# Reading a nanobody interface on a DUF2110 family protein

The target, a DUF2110 family protein from a Nitrososphaeria archaeon: MLVIWVPGEKHDKVLSRILSDDLASRASVISRDAKLLTGREGYYIRVMGTEEQETRAKELVGEDGRVVTGAELEEVVKALKEEDERSLSGMGLLFGGG

The starting nanobody: QVQLQESGGGLVQPGGSLRLSCAASGRTSNIFASSWFRQAPGKEREFVAVAIGSSGVTFYADSVQGRFTVSRDDAKNTVYLQMNSLKPEDTAVYYCAIRIEINPYGDARYWGQGTQVTVSS

Folding the sequences together gives this model.
């Protein structure tokens, strides 16, 4: 799993490079506003695929972003897991109060 | 499963126009990105255009910038490529690809079978 941080002004360009590349675009790719996950500015792009696909995506990012590691990576993963749990649990408090 | 059907290809003279369509059917909710690629004989497949999300942000290869326009009709799950000022070097098989977000952790990517565009006098 690869997580990249990009500044807001670079986000669409970097995402476009990944999604337009024949190899990297075969991976699972999601993008999230960093404010929604960690309160930071910018965006996270998560690429999940084969080693070759993830390596190609990293190359395409170049100097326009950075690989997320360590505690920041753990924070992003936790936030994505919480988002998924909210989606699966449903939020039908108004309609599913039974 | 998602199925993609391209249409609108054909033979056209230089300077002419074509509109390609890519209709998606099956499990098509939450299309995240819609792209066009093309492949000329003896060449690698190359990127043409992408429309990202519902924001309508679009990007184009340099070779088609200003001549091609990608657009989407989300109600019909259809993406279009309007191709104007066509040149012989635009001759290729054009492929549609879409990405559908399945959940917060993943997406699915689907390809069409391609439609031939031939630009010659």
């Amino acid at each position: 799993m690869l997580v990249i941080w990009v500044p807001g002004e670079k986000h669409d360009k970097v995402l476009s490079r990944i999604l337009s590349d024949d190899l990297a675009s075969r991976a699972s790719v999601i993008s999230r506003d960093a404010k929604l996950l960690t309160g930071r500015e910018g965006y996270y792009i998560r690429v999940m695929g084969t080693e070759e696909q993830e390596t190609r995506a990293k190359e395409l990012v170049g100097e326009d972003g950075r690989v997320v590691t360590g505690a920041e990576l753990e924070e992003v993963v936790k936030a994505l897991k919480e988002e998924d749990e909210r989606s699966l649990s449903g939020m039908g408090l108004l309609f599913g109060g039974g | 499963q998602v199925q993609l059907q391209e249409s609108g290809g054909g033979l056209v003279q230089p300077g002419g126009s074509l509109r390609l369509s890519c209709a998606a059917s099956g499990r098509t909710s939450n299309i995240f990105a819609s792209s066009w690629f093309r492949q000329a004989p003896g060449k690698e497949r190359e990127f043409v255009a992408v429309a990202i999300g519902s924001s309508g942000v679009t990007f184009y290869a340099d070779s088609v910038q200003g001549r091609f326009t990608v657009s989407r009709d989300d109600a019909k799950n259809t993406v279009y490529l309007q191709m104007n000022s066509l040149k012989p070097e635009d001759t290729a098989v054009y492929y549609c690809a879409i990405r559908i977000e399945i959940n917060p952790y993943g997406d699915a990517r689907y390809w069409g079978q391609g439609t031939q565009v031939t630009v010659s006098s």

The target site spans a helical stretch from Asp12 to Arg26, strands carrying Ser28 to Arg32 and Arg46, and a helix bearing Leu80, Glu83 and Asp84. Numbering is sequential along each chain, with no antibody scheme.

Every structure and binding outcome here is computed, and none is measured. Each variant is made from the incumbent, the best design so far, and compared with it.

## CDR2 and the CDR3 loop

The starting nanobody has no reliable pose, so Val57 has no assignable contacts. Does serine in place of Val57 gain or lose affinity?

Prediction: It gains greatly and becomes the incumbent. Ser57 lies against target Asp12 and hydrogen-bonds to it; a small hydroxyl probably suits that carboxylate better than valine's methyl groups.

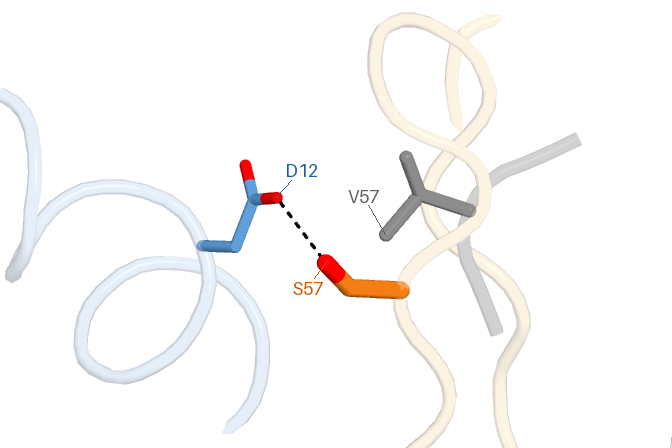
Serine (new, orange) in place of Val57 (old, gray), beside Asp12 (target, blue). Dashes in these pictures mark polar contacts in a single prediction; the description keeps to bonds found in a majority of the models.

Pro104 rests on target Asp84, while Tyr105 grazes target Ser28 and Arg46. Would alanine in place of Pro104, with lysine in place of Tyr105, be preferred?

Prediction: Yes, it binds better, and both are carried forward. Ala104 makes backbone hydrogen bonds to target Arg46 and Asp84 and touches Leu80 and Glu83. The backbones of binder Asn103, Lys105 and Asp107 bond to target Arg32, Arg46 and Ser28, respectively. Removing proline frees an amide, which may help, but neither mutation is isolated.

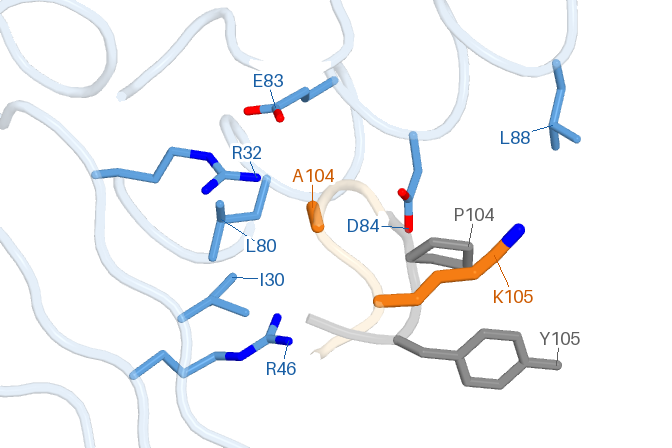
Ala104 and Lys105 in place of proline and tyrosine, near target Arg46 and Asp84.

Ser57 bonds to target Asp12, and Arg109 to target Ser25. How do threonine in place of Ser57 and lysine in place of Arg109 affect recognition?

Prediction: Recognition suffers. Thr57 keeps its bond, but Lys109 hardly reaches Ser25, suggesting that charge alone cannot replace arginine's branched set of donors.

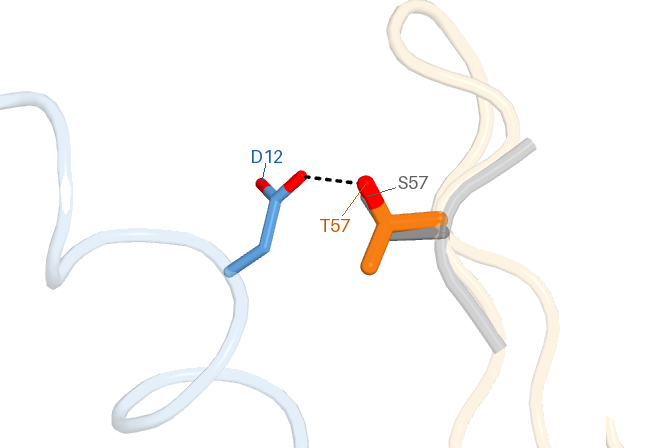
Threonine in place of Ser57, beside target Asp12.

Arg99 touches target Leu19 and bonds to the backbone of Ser25 and Ala27; Arg109 also holds Ser25. Is lysine in place of Arg99, with tyrosine in place of Arg109, better, worse or a tie?

Prediction: Far worse. Lys99 preserves its contacts and binder Phe32 gains some, but Tyr109 only brushes Ser25. The lost bonds there are the likelier cause.

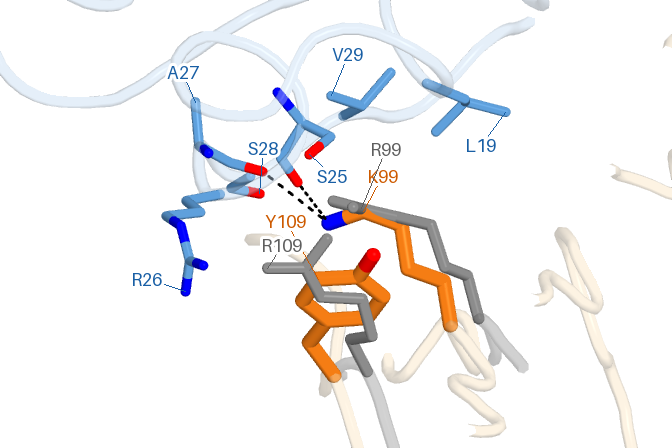
Lys99 and Tyr109 in place of arginines, near target Leu19 and Ser25.

Ile52 contacts target Asp12, Leu15 and Ser16, and the Asn103 backbone bonds to target Arg32. Are valine in place of Ile52 and glycine in place of Asn103 bad news?

Prediction: No, roughly neutral, and the incumbent stays. Val52 gives up Leu15, while Gly103 keeps a bond that needs no side chain.

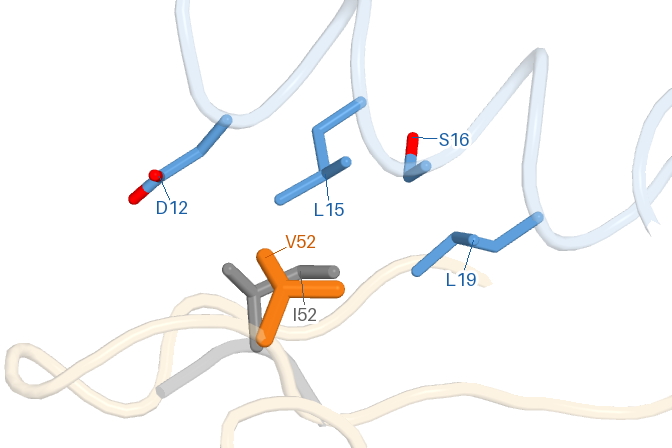
Valine in place of Ile52, near target Asp12, Leu15 and Ser16.

Ala104 sits against target Leu80 and Glu83, and its backbone, like that of Lys105, holds target Arg46. Might isoleucine in place of Ala104 and threonine in place of Lys105 harm binding?

Prediction: Yes, severely. Ile104 bonds to target Arg32 instead, Thr105 adds a bond to target Asp84, and binder Asn103 and Asp107 lose their backbone bonds. Adjacent β-branched residues may distort the loop.

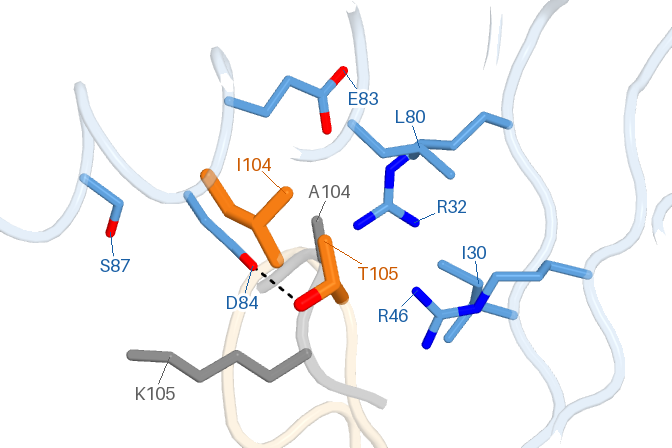
Ile104 and Thr105 in place of alanine and lysine, near target Arg32, Arg46 and Asp84.

## CDR2 against the Asp12 helix

Phe59 lies across target Asp12, Lys13 and Ser16. Does valine in place of Phe59 raise or lower affinity?

Prediction: It lowers it sharply. Val59 reaches only Ser16, so the broad ring probably covers helix surface that a short side chain cannot.

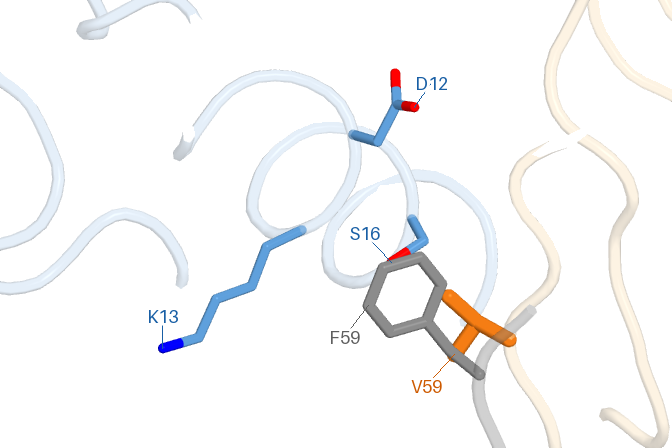
Valine in place of Phe59, near target Asp12, Lys13 and Ser16.

Beside that ring, Ser57 bonds to target Asp12. Would proline in place of Ser57, with alanine in place of Phe59, beat the incumbent?

Prediction: No, the incumbent binds far better. Pro57 touches Asp12 but cannot donate a hydrogen bond, and Ala59 scarcely meets target Ser16. Binder Ile52 and Ser55 also lose Asp12, suggesting that the whole patch loosens.

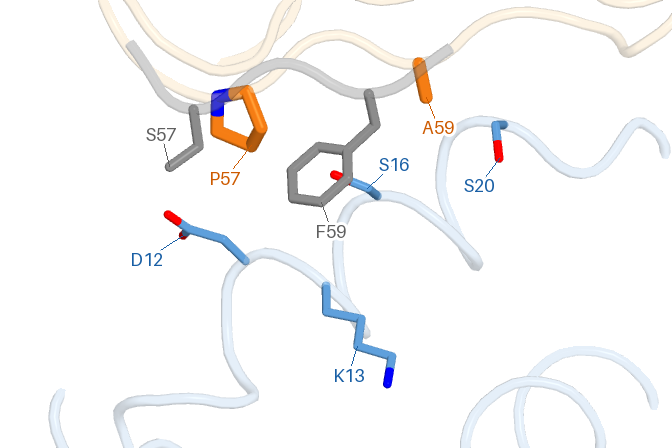
Pro57 and Ala59 in place of serine and phenylalanine, near target Asp12 and Ser16.

## The target strands and neighbouring helices

Glu101 touches target Ile30 and forms a salt bridge with Arg32; Arg109 holds target Ser25. What do tyrosine in place of Glu101 and serine in place of Arg109 do to recognition?

Prediction: It suffers badly. Tyr101 meets target Ile30 and Arg32 and bonds to Glu83, but Ser109 makes no lasting contact and the pose shifts. The new contacts apparently cannot replace two polar anchors.

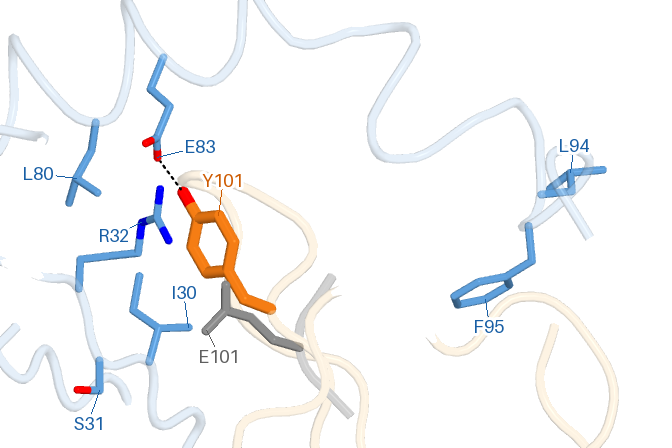
Tyrosine in place of Glu101, near target Ile30, Arg32 and Glu83.

Glu101 pairs with target Arg32, and Gly106 skims target Ser28, Ile30 and Arg46. Take asparagine in place of Glu101 and tyrosine in place of Gly106: better, worse or tie?

Prediction: Much worse. The salt bridge disappears, as do the backbone bonds of binder Asn103, Lys105 and Asp107. Tyr106 only grazes target Leu88; its bulk may displace the loop.

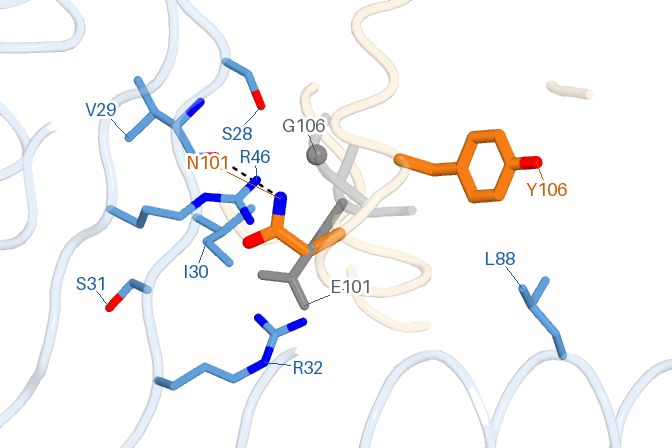
Asn101 and Tyr106 in place of glutamate and glycine, near target Ile30, Arg32 and Leu88.

Ile52 and Phe59 together cover target Asp12, Lys13, Leu15 and Ser16. Are threonine in place of Ile52 and leucine in place of Phe59 bad news?

Prediction: Yes, binding drops steeply. Both now touch only Ser16, and binder Ser57 loses its Asp12 bond. A new hydrogen bond from Thr52 to Ser16 seems poor compensation.

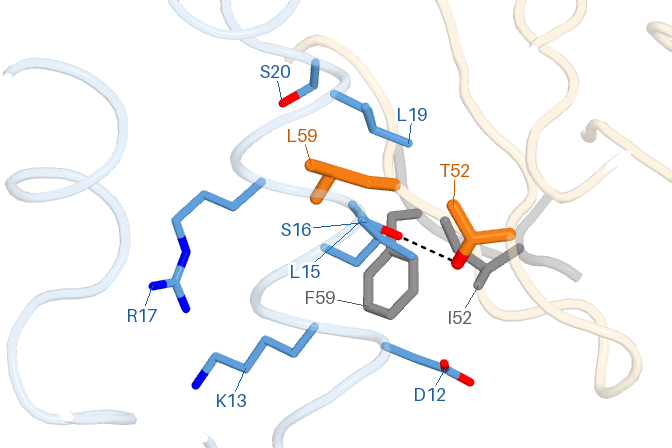
Thr52 and Leu59 in place of isoleucine and phenylalanine, near target Asp12 and Ser16.

Binder Asn30 has no stable contact, and Gly106 only skims the target strands. Might histidine in place of Asn30 and valine in place of Gly106 hurt?

Prediction: Yes, greatly. Neither newcomer holds the target, and binder Asn103, Lys105 and Asp107 again lose their backbone bonds. Both Gly106 replacements share this pattern, suggesting that the loop needs glycine's smallness or flexibility, though neither comes alone.

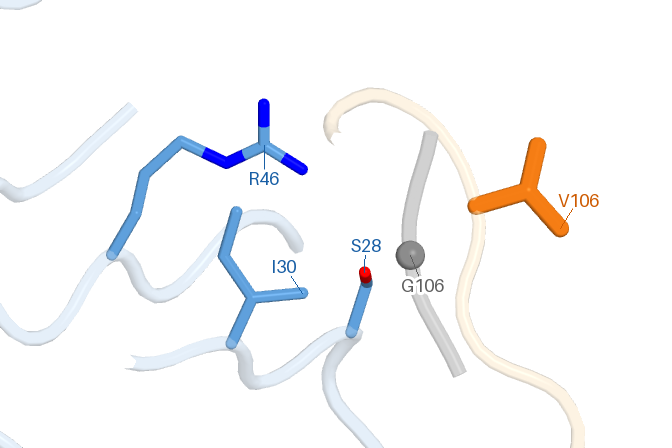
Valine in place of Gly106, near target Ser28, Ile30 and Arg46.

Gly53 has no lasting contact, and the Asn103 backbone bonds to target Arg32. Do tryptophan in place of Gly53 and glycine in place of Asn103 gain or lose affinity?

Prediction: They gain, making a new incumbent. Gly103 keeps the bond and binder Val50 now touches target Ser16, but Trp53 finds no steady partner. The contacts do not clearly explain the gain, and neither mutation earns sole credit.

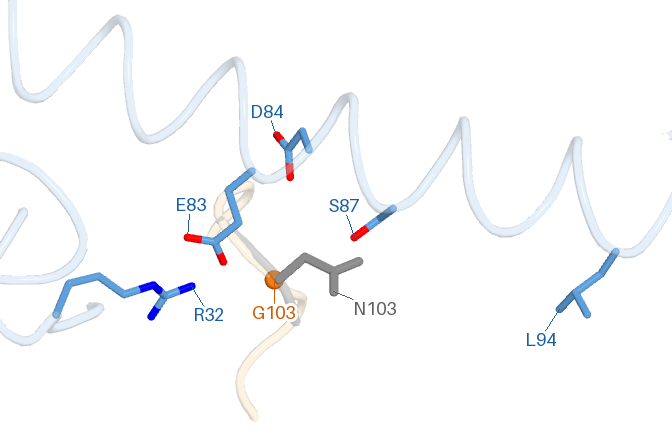
Glycine in place of Asn103, near target Arg32, Glu83 and Asp84.

## CDR1 and the other loops

Binder Phe32 brushes target Leu19 and Val29, while Ile52 rests on target Asp12 and Leu15. Would isoleucine in place of Phe32, with leucine in place of Ile52, be preferred?

Prediction: No, the incumbent binds better. Leu52 keeps both partners and Ile32 still brushes Val29, so the contacts explain little.

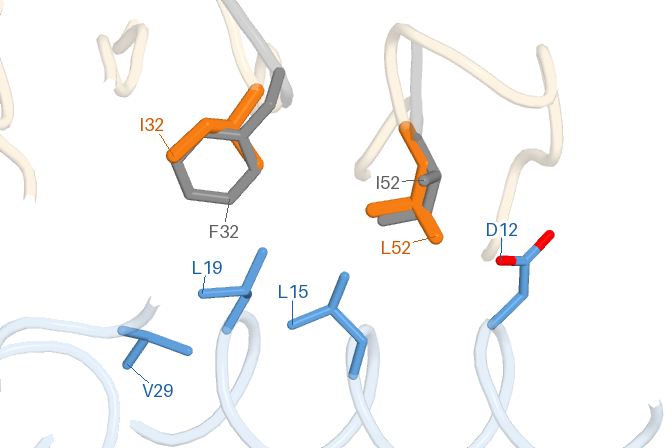
Ile32 and Leu52 in place of phenylalanine and isoleucine, near target Leu15 and Val29.

Asp107 bonds to target Ser28 and the backbone of Val29, a residue that binder Phe32 grazes. How do serine in place of Asp107 and isoleucine in place of Phe32 affect recognition?

Prediction: It looks essentially the same, and neither is kept. Ile32 grazes target Leu15 and Val29. Ser107 loses a Ser28 bond but retains the bonds involving backbone, which may be the ones that matter.

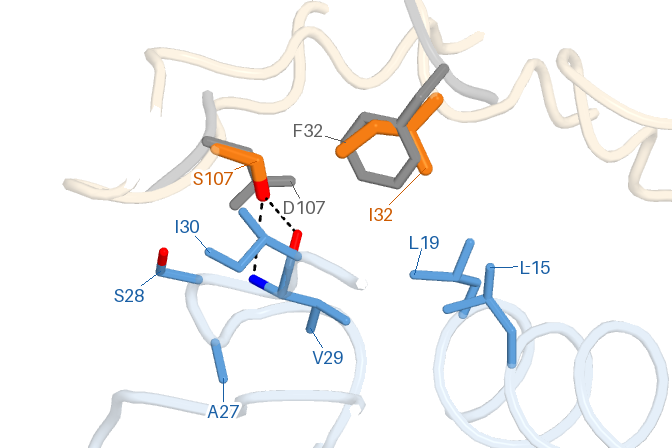
Ser107 and Ile32 in place of aspartate and phenylalanine, near target Ser28 and Val29.

Ser57 and Arg109 bond to target Asp12 and Ser25, respectively. Is tyrosine in place of Ser57, with threonine in place of Arg109, better, worse or a tie?

Prediction: Far worse. The pose shifts and Thr109 loses hold. Tyr57 makes no hydrogen bond and takes over target Asp12, Lys13 and Ser16 from binder Phe59, probably crowding it out.

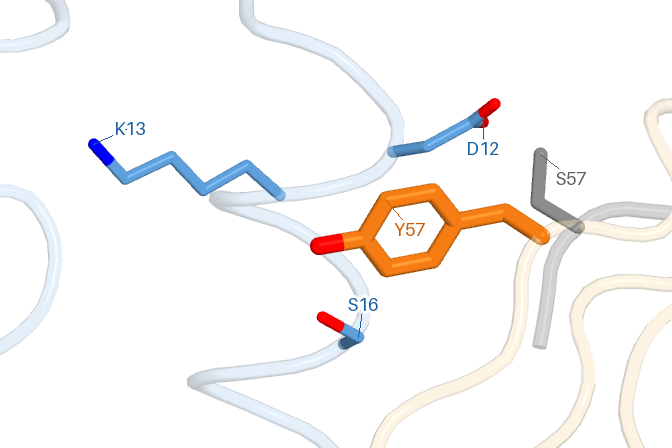
Tyrosine in place of Ser57, near target Asp12, Lys13 and Ser16.

Lys105 lies against target Asp84, with its backbone bonded to target Arg46. Is leucine in place of Lys105 bad news?

Prediction: Yes, binding suffers. Leu105 retains those contacts and adds a backbone bond to Asp84, so the cost plausibly comes from losing positive charge beside that acid.

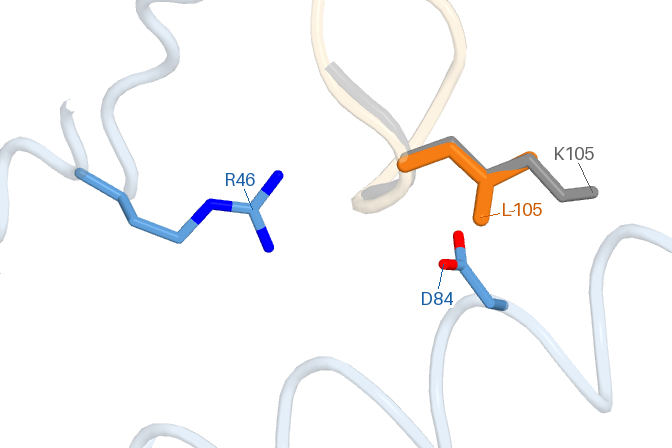
Leucine in place of Lys105, near target Arg46 and Asp84.

Ala108 has no persistent target contact. Might isoleucine in place of Ala108 do harm?

Prediction: Neither harm nor good, and the incumbent stays. Despite added contacts from binder Val50 and Lys105, Ile108 itself engages nothing, which may explain the tolerance.

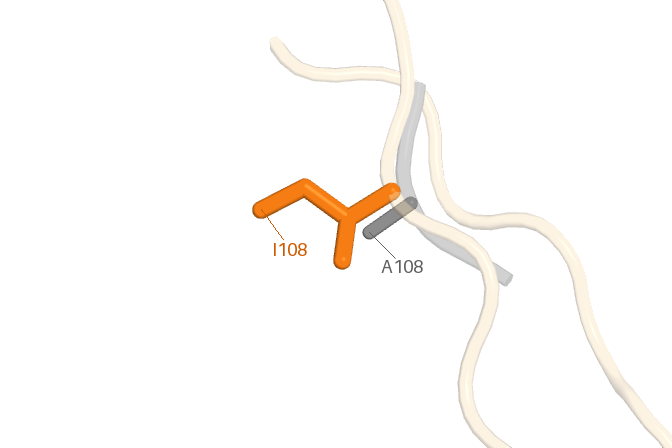
Isoleucine in place of Ala108, with no target residue close enough to draw.

Binder Phe32 only lightly touches target Leu19 and Val29. Does isoleucine in place of Phe32, alone, gain or lose affinity?

Prediction: It loses affinity. Ile32 grazes only Val29, a change too faint to explain the result. This mutation could account for the earlier loss alongside Leu52, and Ser107 may have offset it.

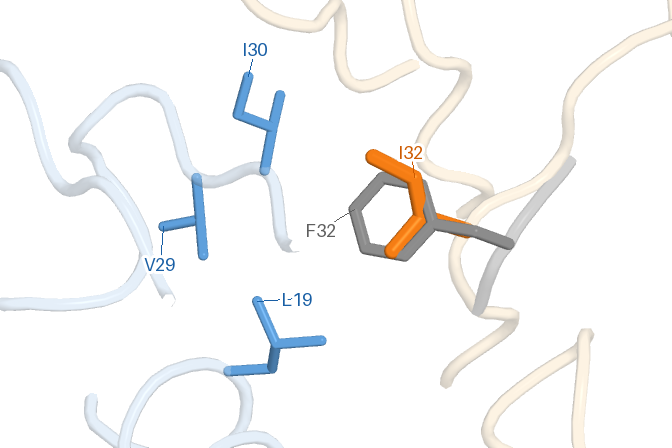
Isoleucine in place of Phe32, near target Leu19, Val29 and Ile30.

## The whole interface

The best design carries tryptophan in place of Gly53, serine in place of Val57, glycine in place of Asn103, alanine in place of Pro104 and lysine in place of Tyr105. It is predicted to bind far better than the start, with a confidently modelled interface.

Its sequence: QVQLQESGGGLVQPGGSLRLSCAASGRTSNIFASSWFRQAPGKEREFVAVAIWSSGSTFYADSVQGRFTVSRDDAKNTVYLQMNSLKPEDTAVYYCAIRIEIGAKGDARYWGQGTQVTVSS

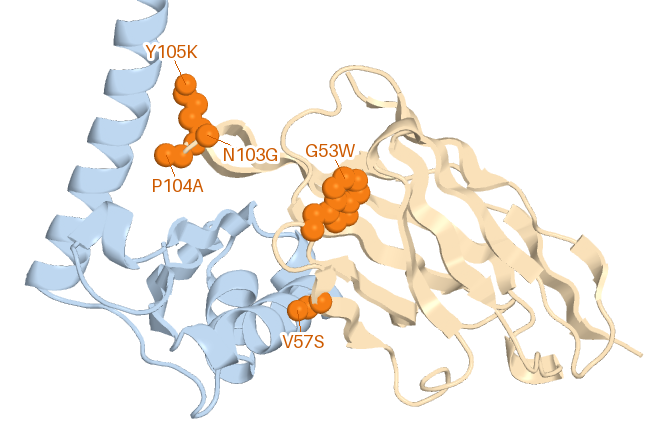
The final complex, with the target pale blue, the binder pale orange and changed side chains as orange spheres.

What does this target want? Along its Asp12 helix, the predictions favor a small hydrogen-bond donor at binder position 57, a broad aromatic at 59 and a hydrophobic side chain at 52. In CDR3, they favor keeping Arg99 and Arg109 at target Ser25, Glu101 opposite target Arg32, and a positive side chain at 105 beside target Asp84. Small residues at binder positions 104 and 106 appear to let the loop's backbone bond to the target strands, with a short polar residue at 107.

The predictions argue against shrinking binder Phe59, replacing its Arg109, changing its Phe32 alone to isoleucine, or adding bulk at 57, 104 or 106, even where that bulk brings new contacts.